Substitutions in a nanobody directed at a BrnT family toxin

The target is a BrnT family toxin from Spirochaetaceae.

Target sequence: MIFEWDEKKNEINKSRHHISFEDARYVFADPFAVTRVDYNEEEPRWQIMGHIGTELLVLAVYAMRNRNGEEVIRIISARKATS

Starting nanobody, numbered sequentially like the target: QVQLVESGGGLVQAGGSLRLSCAASGRIDSDDQLGWFRQAQGKEREFVATIIWGGGPTYYTNSVKGRFTISRDDATNTVYLQMNSLKPEDTAIYYCAARSGLRIRIFNDPDAIDYWGQGTQVTVSS

Predicted complex (target, then binder):
Amino acid sequence: MIFEWDEKKNEINKSRHHISFEDARYVFADPFAVTRVDYNEEEPRWQIMGHIGTELLVLAVYAMRNRNGEEVIRIISARKATS
Amino acid sequence: QVQLVESGGGLVQAGGSLRLSCAASGRIDSDDQLGWFRQAQGKEREFVATIIWGGGPTYYTNSVKGRFTISRDDATNTVYLQMNSLKPEDTAIYYCAARSGLRIRIFNDPDAIDYWGQGTQVTVSS
Repeated sequence: MIFEWDEKKNEINKSRHHISFEDARYVFADPFAVTRVDYNEEEPRWQIMGHIGTELLVLAVYAMRNRNGEEVIRIISARKATS
Repeated sequence: QVQLVESGGGLVQAGGSLRLSCAASGRIDSDDQLGWFRQAQGKEREFVATIIWGGGPTYYTNSVKGRFTISRDDATNTVYLQMNSLKPEDTAIYYCAARSGLRIRIFNDPDAIDYWGQGTQVTVSS
């Protein structure tokens, strides 16, 4: 699986939410993560909520792209999930 | 192509320990995900534990947290499952599982797995 993101958005996300997109991709390793459809007029989006390690519950927003016949996950934002 | 060969299963008394090994042949990339499933007689194959090959978080099903530890050895391309405080309910065939990369379909789904080992029997007597 290939991940991509806008590096400027990654820097903003690190500054605002203290989560890098490099680390946020690990939420896709959580066997108990849940997904749901999100909506954006420009592009279909999804949300995934899962843990990175034992303590950090993350909500990440992503889109799916096709690059040279390969599916790519584009990470748009990631933040600590609170109730 | 990846081939997975489990070993280390056997018969053990409740409260005892076993260490399962899964030797992987072929190329394993840093974002590949390996892990263990188990299947008790008459039940469906269920997720036990997973690790990201290159480093990162580990995950466990609730019934084994605090008792089982998944780890890896890069030098031998081997994943281990250290099973402590074993209970009769842990009796099952344990399968090593691997998939290429982190993917949208979650590791808990057996259909998301690209490669399976042959399985090794663990029997915990009371």

All structures, and all judgments of whether a change strengthens, weakens or preserves binding, are computed rather than measured.

1. The first candidate carries Y59M in CDR2. In the starting design, which serves as the initial reference, binder Y59 hydrogen-bonds to the backbone of target Y26 and H51 and lies against A29, D30, P31 and H51. With Y59M, the binder is predicted to grip the target far worse, and no reliable placement emerges. Methionine lacks both the ring and the hydroxyl, which probably anchor the tyrosine together.

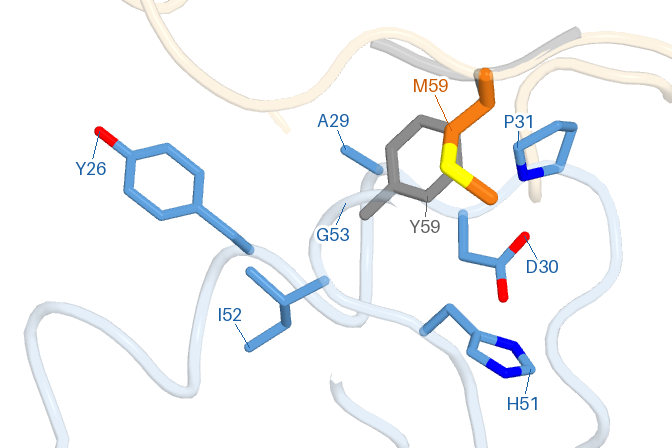
Y59M near target Y26, P31 and H51, with the old side chain in gray, the new one in orange and target residues in blue. Only one of the repeated predictions is pictured each time, with dashes for its possible hydrogen bonds; the discussion ignores those that don't recur across predictions.

2. Y59H replaces the same hydrogen-bonding tyrosine with a smaller aromatic residue. The variant's predicted affinity sinks below the reference. Histidine still meets target D30, P31 and H51, but loses A29 and the backbone hydrogen bonds. Its ring appears to preserve some packing while falling short of the groups that the hydroxyl reaches.

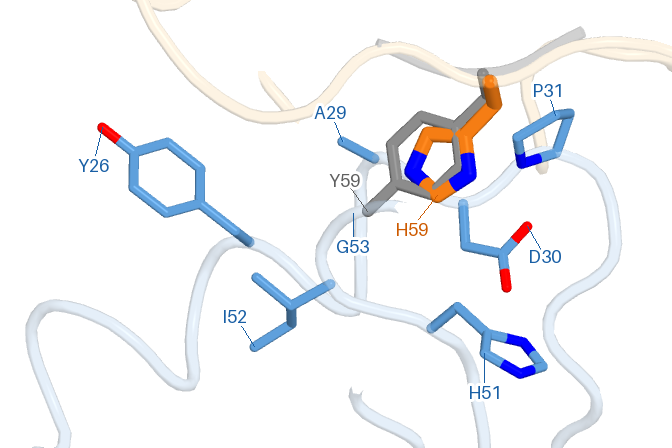
Y59H beside target D30, P31 and H51.

3. G56A adds a methyl group to a CDR2 glycine that only grazes target Y26. The substitution leaves the modelled complex about as stable as before. Alanine finds no lasting contact, and binder P57 loses touch with target I52 at no evident cost.

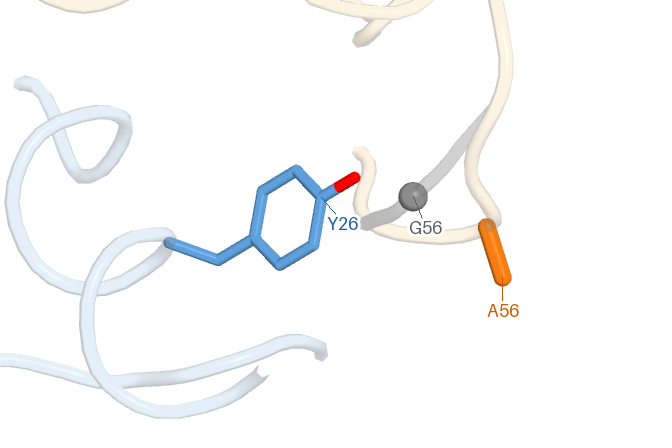
G56A near target Y26.

4. Y59Q puts a flexible amide in place of the tyrosine that spans target Y26, P31 and H51. This binder is expected to grip far worse, and it cannot be positioned with confidence. Glutamine can form hydrogen bonds, so polarity alone seems insufficient. Both replacements without a ring fare worse than histidine, suggesting a need for a rigid, flat side chain.

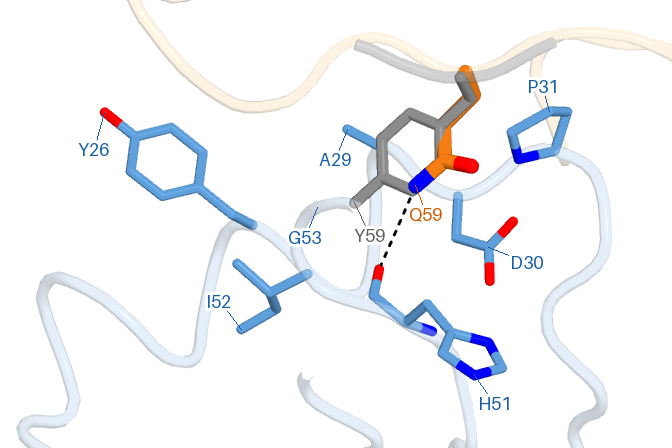
Y59Q among target Y26, A29, P31 and H51.

5. This candidate combines I52F in CDR2 with R103S and I104L in CDR3. In the reference, binder I52 rests on target Y26 and A29, R103 on M1, and I104 on Y62, M64 and I73. Predicted affinity falls far below the reference, and the model yields no dependable arrangement. Crowding by phenylalanine is conceivable, but the effects of the three substitutions cannot be separated.

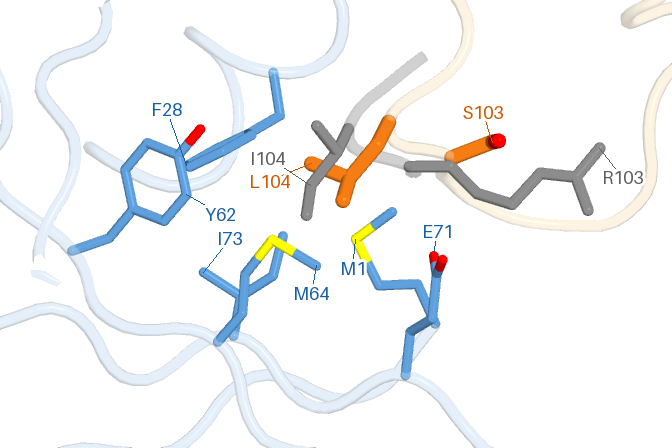
I104L and R103S near target M1, Y62, M64 and I73.

6. G56I introduces a branched hydrophobic side chain where glycine skims target Y26. The computed stability of the complex is essentially unchanged. Isoleucine makes no persistent contact. Elsewhere, binder Y59 gains a hydrogen bond to the backbone of target G53 and L102 reaches F28, while P57 parts from target I52. Like G56A, this suggests that position 56 lies outside the useful interface.

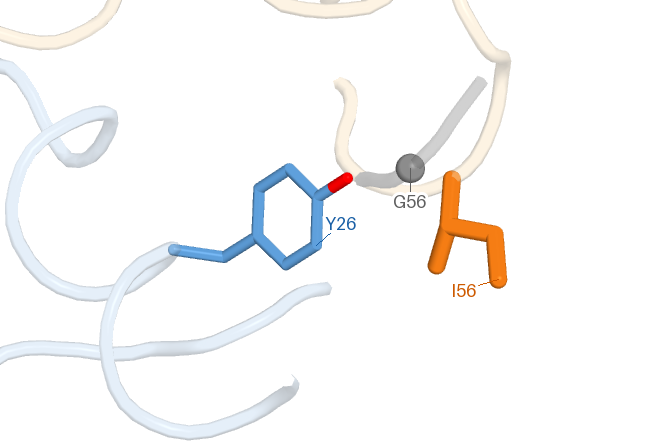
G56I near target Y26.

7. I104Q makes a polar residue of the CDR3 isoleucine that lies on target Y62, M64 and I73. With I104Q, the binder is predicted to grip better, and it becomes the reference. Glutamine gives up I73, keeps Y62 and M64, and forms a hydrogen bond to Y62. This strand surface apparently rewards a side chain that can both lie along it and pair with the tyrosine.

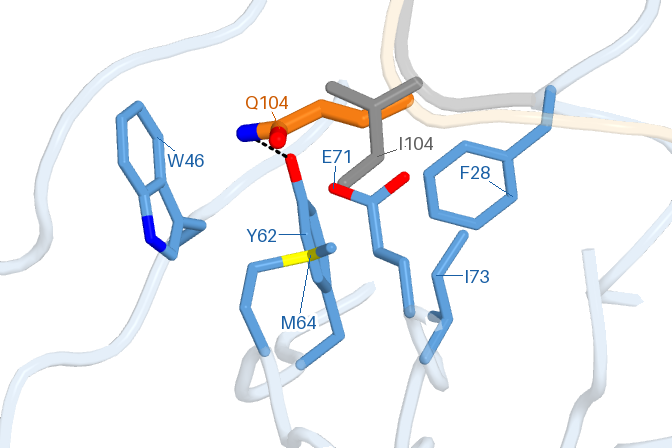
I104Q beside target Y62, M64 and I73.

8. I52Q makes the same exchange in CDR2, where the isoleucine covers Y26 and A29 of the target helix. The variant's modelled affinity drops far below the reference. Glutamine retains Y26 but not A29 and gains no hydrogen bond, although binder L102 picks up target F28. The likely cost is an unpartnered amide on a nonpolar patch.

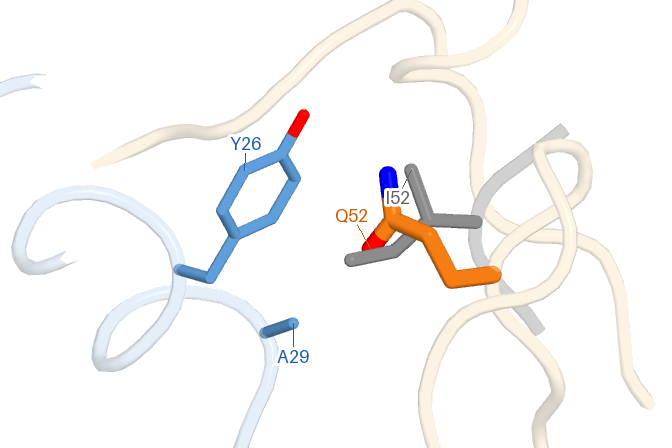
I52Q facing target Y26 and A29.

9. I106S shortens a CDR3 residue that leans on P31, in a target loop. The substitution is predicted to stabilize the complex and is carried forward alongside I104Q. Serine keeps the contact with P31 and adds a hydrogen bond to its backbone. A small hydroxyl-bearing residue probably satisfies a backbone carbonyl that isoleucine can only cover.

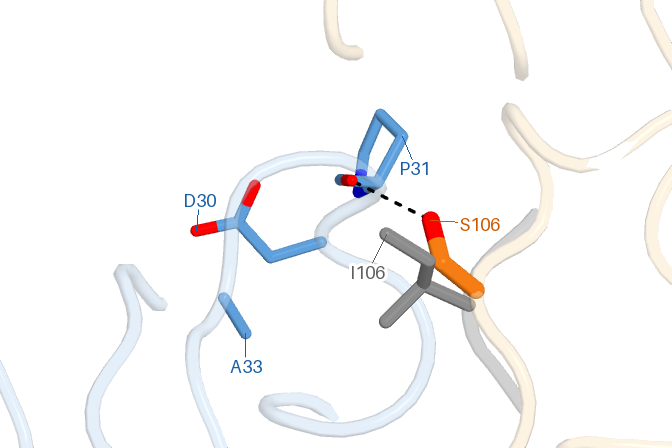
I106S beside target D30, P31 and A33.

10. F107L alters the next CDR3 residue, whose ring has only marginal contact with target P31. This binder is expected to hold the target far less well. Leucine actually sits more fully against P31, and binder Y59 gains a hydrogen bond to the backbone of target Y26, while Q104 loses a contact it has by now made with target W46. These shifts do not explain so large a decline. The phenylalanine may support the shape of CDR3.

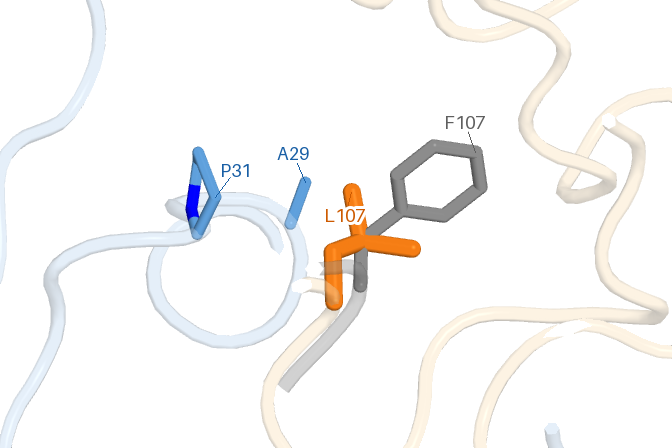
F107L near target A29 and P31.

11. S106D places a carboxylate where serine bonds to the backbone of target P31. Computed affinity sinks far below the reference. Aspartate merely brushes D30, P31 and A33, and the hydrogen bond disappears. Binder R99 also loses its bond to the backbone of target F28, and Q104 leaves W46. A charged aspartate cannot donate to a carbonyl and may be repelled by target D30.

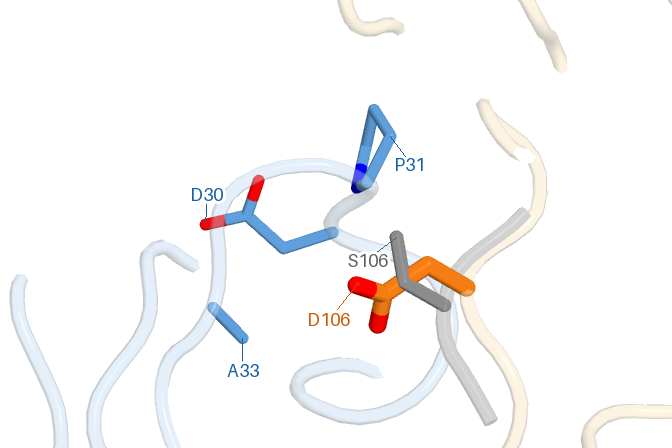
S106D near target D30, P31 and A33.

12. I52L moves the branch point of the binder side chain lying on target Y26 and A29. The modelled complex remains about as stable, and the reference keeps isoleucine. Leucine touches Y26 but not A29, while binder L102 gains target F28 and P57 loses Y26. Because glutamine also loses A29 yet fares far worse, nonpolar character seems to matter more than that particular contact.

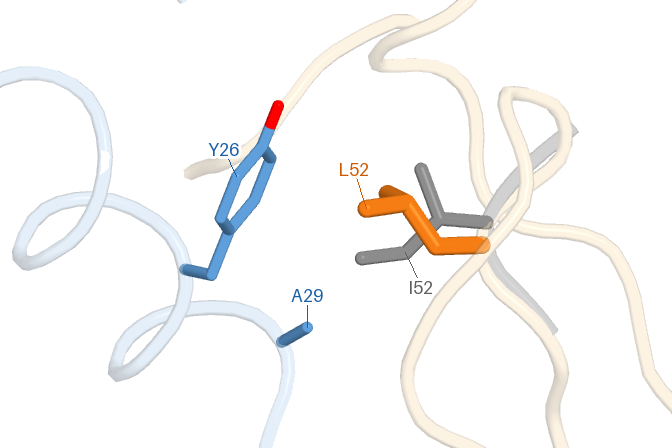
I52L facing target Y26 and A29.

13. This candidate joins T50S in CDR2 with R103N and Q104I. Binder T50 rests on target P31, R103 now only grazes M1 and F28, and Q104 lies on W46, Y62 and M64 while bonding to Y62. The binder is predicted to grip worse. S50 nearly leaves P31, N103 stays peripheral, and I104 trades W46 and the hydrogen bond for contact with M1. Binder D31 gains a bond to target Y26, but Q33 and R99 lose their backbone bonds and P57 leaves Y26. The decline is consistent with the earlier advantage of glutamine at 104, although no single cause is isolated.

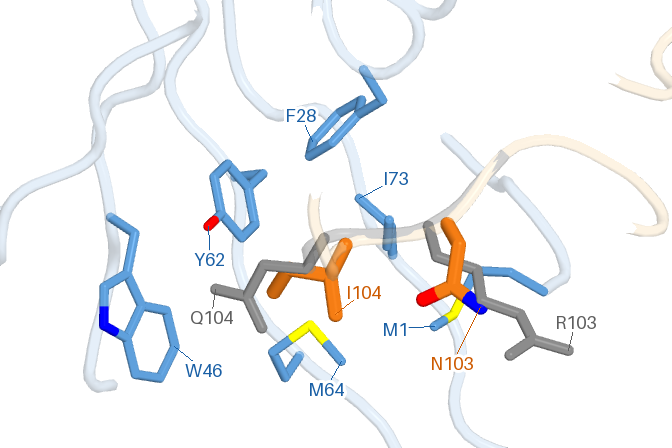
Q104I and R103N near target M1, W46, Y62 and M64.

14. N108Q lengthens a CDR3 amide that touches target P31 and hydrogen-bonds to its backbone. Predicted affinity stays level with the reference, and the substitution is not retained. Glutamine preserves the bond while shifting its packing to F32, which suggests room for a longer donor.

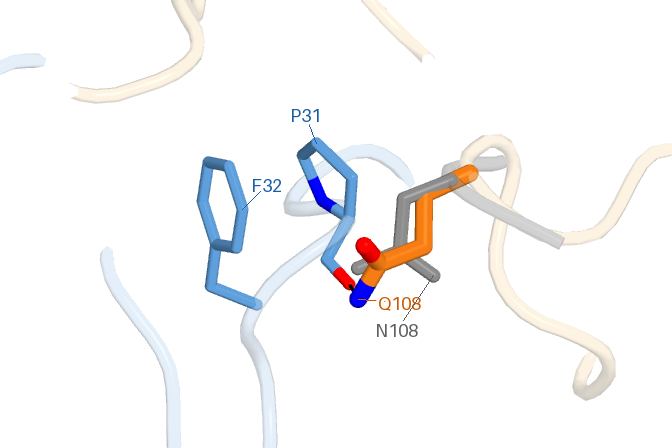
N108Q beside target P31 and F32.

15. N108R replaces that same partner of target P31 with a long, positively charged residue. The computed stability of the complex hardly changes, so asparagine stays. Arginine keeps the backbone bond and contacts P31 and F32. The hydrogen bond, common to all three residues, probably counts for more than length or charge.

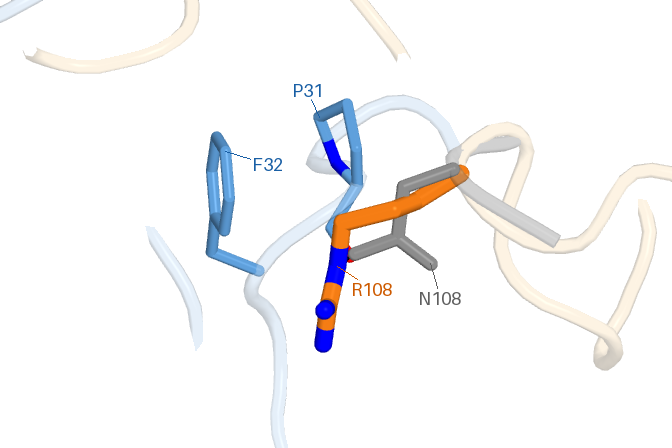
N108R beside target P31 and F32.

16. D31N removes the charge from a CDR1 aspartate that forms a salt bridge with target R25. With D31N, the binder is expected to grip about as well, and the reference stands. Asparagine has only slight contact with R25. The salt bridge thus seems to contribute little, perhaps because water competes for the charges.

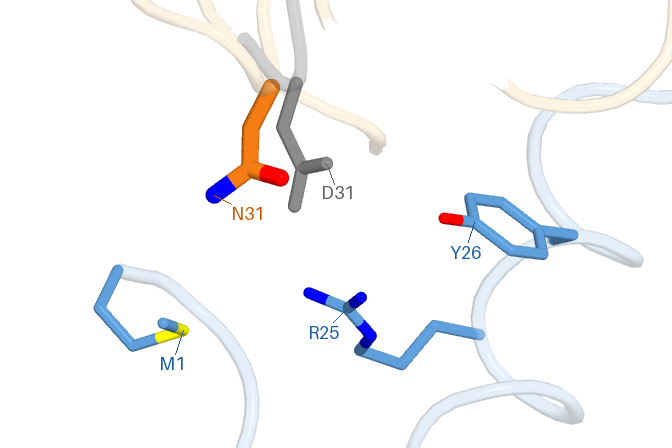
D31N near target R25 and Y26.

17. I52L and P57Y in CDR2 are combined with D111E in CDR3. Binder I52 covers target Y26 and A29, P57 meets Y26 and target I52, and D111 has no stable contact. Predicted affinity rises above the reference, and all three substitutions are carried forward. L52 retains Y26 and A29, Y57 extends the proline's contacts to G53, and E111 remains unengaged. Binder Y59 also bonds to the backbone of target G53, and L102 reaches F28. The broad tyrosine ring is a plausible contributor, given that I52L alone is neutral, but P57Y is never tested by itself.

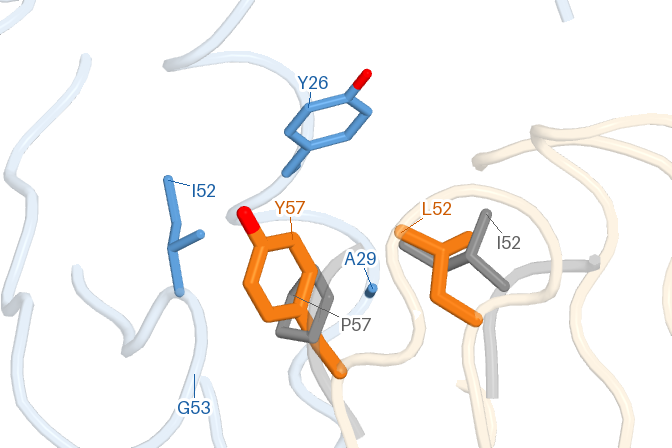
P57Y and I52L near target Y26, A29, I52 and G53.

18. This candidate carries Y57P, Q104F and N108R. In the reference, binder Y57 covers target Y26, I52 and G53, Q104 lies on W46, Y62 and M64 with a bond to Y62, and N108 bonds to the P31 backbone. The combination is predicted to destabilize the complex severely. Proline only skims target I52 and G53, phenylalanine loses W46 and the hydrogen bond, and arginine keeps its bond and adds F32. Binder R99 loses its bond to target F28, while D31 gains one to Y26. Since N108R alone is neutral on an earlier reference, suspicion falls on positions 57 and 104 without distinguishing them.

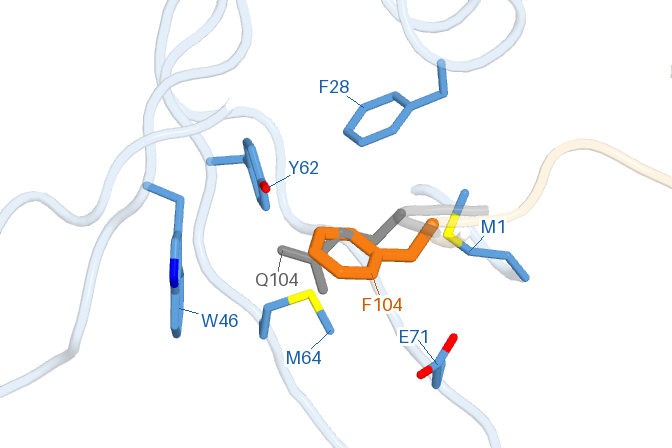
Q104F near target W46, Y62 and M64.

19. Q33D changes a CDR1 glutamine that rests on target A29 and hydrogen-bonds to its backbone. This binder is expected to grip worse, so glutamine is kept. Aspartate scarcely reaches A29 and makes no bond, while binder L102 loses target R25 and Q104 loses W46. A shorter, charged side chain probably cannot stand in for the amide donor.

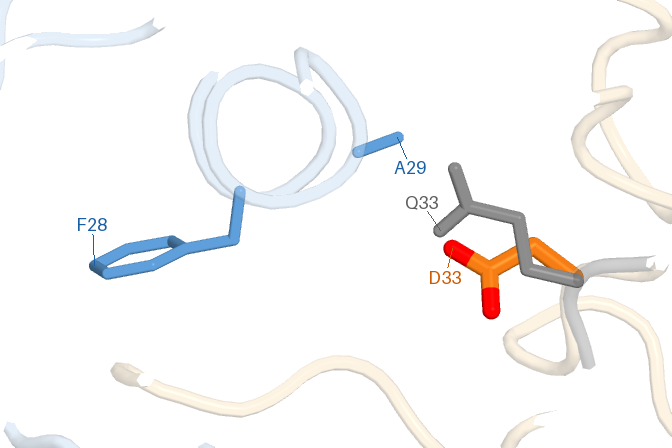
Q33D near target F28 and A29.

The best design overall is candidate 17, which differs from the start by I52L, P57Y, I104Q, I106S and D111E. It is predicted to bind far better than the starting nanobody, with a confidently modelled interface.

Final sequence: QVQLVESGGGLVQAGGSLRLSCAASGRIDSDDQLGWFRQAQGKEREFVATILWGGGYTYYTNSVKGRFTISRDDATNTVYLQMNSLKPEDTAIYYCAARSGLRQRSFNDPEAIDYWGQGTQVTVSS

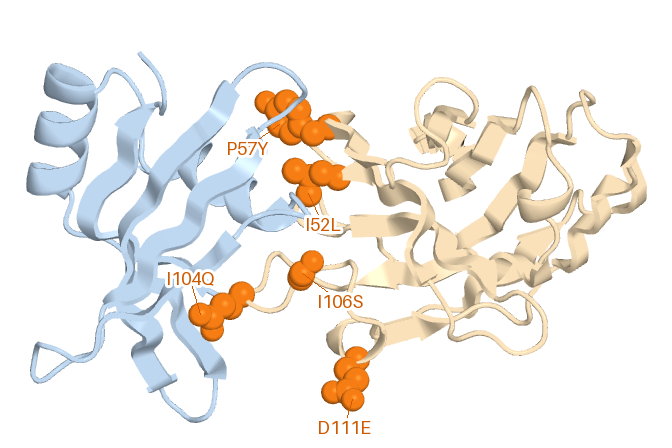
The final complex, with the target in pale blue, the binder in pale orange and side chains that differ from the start as orange spheres.

The predictions favor a binder that covers the target from Y26 to F32 while offering hydrogen bonds to its exposed backbone. In CDR2, this means tyrosine at 59 and an aliphatic residue at 52, with tyrosine at 57 supported only in combination. Glutamine at 33, serine at 106 and a donor at 108 serve the backbone of target A29 and P31. On the target's strands, glutamine at 104 pairs with Y62, and phenylalanine at 107 is worth keeping despite its slight contact. Binder F47, T50, R99 and L102 also make contacts, but are not tested individually, while position 56 and the charge at 31 appear to matter little. The predictions disfavor methionine, glutamine or histidine at 59, a polar amide at 52, leucine at 107, and aspartate at 33 or 106.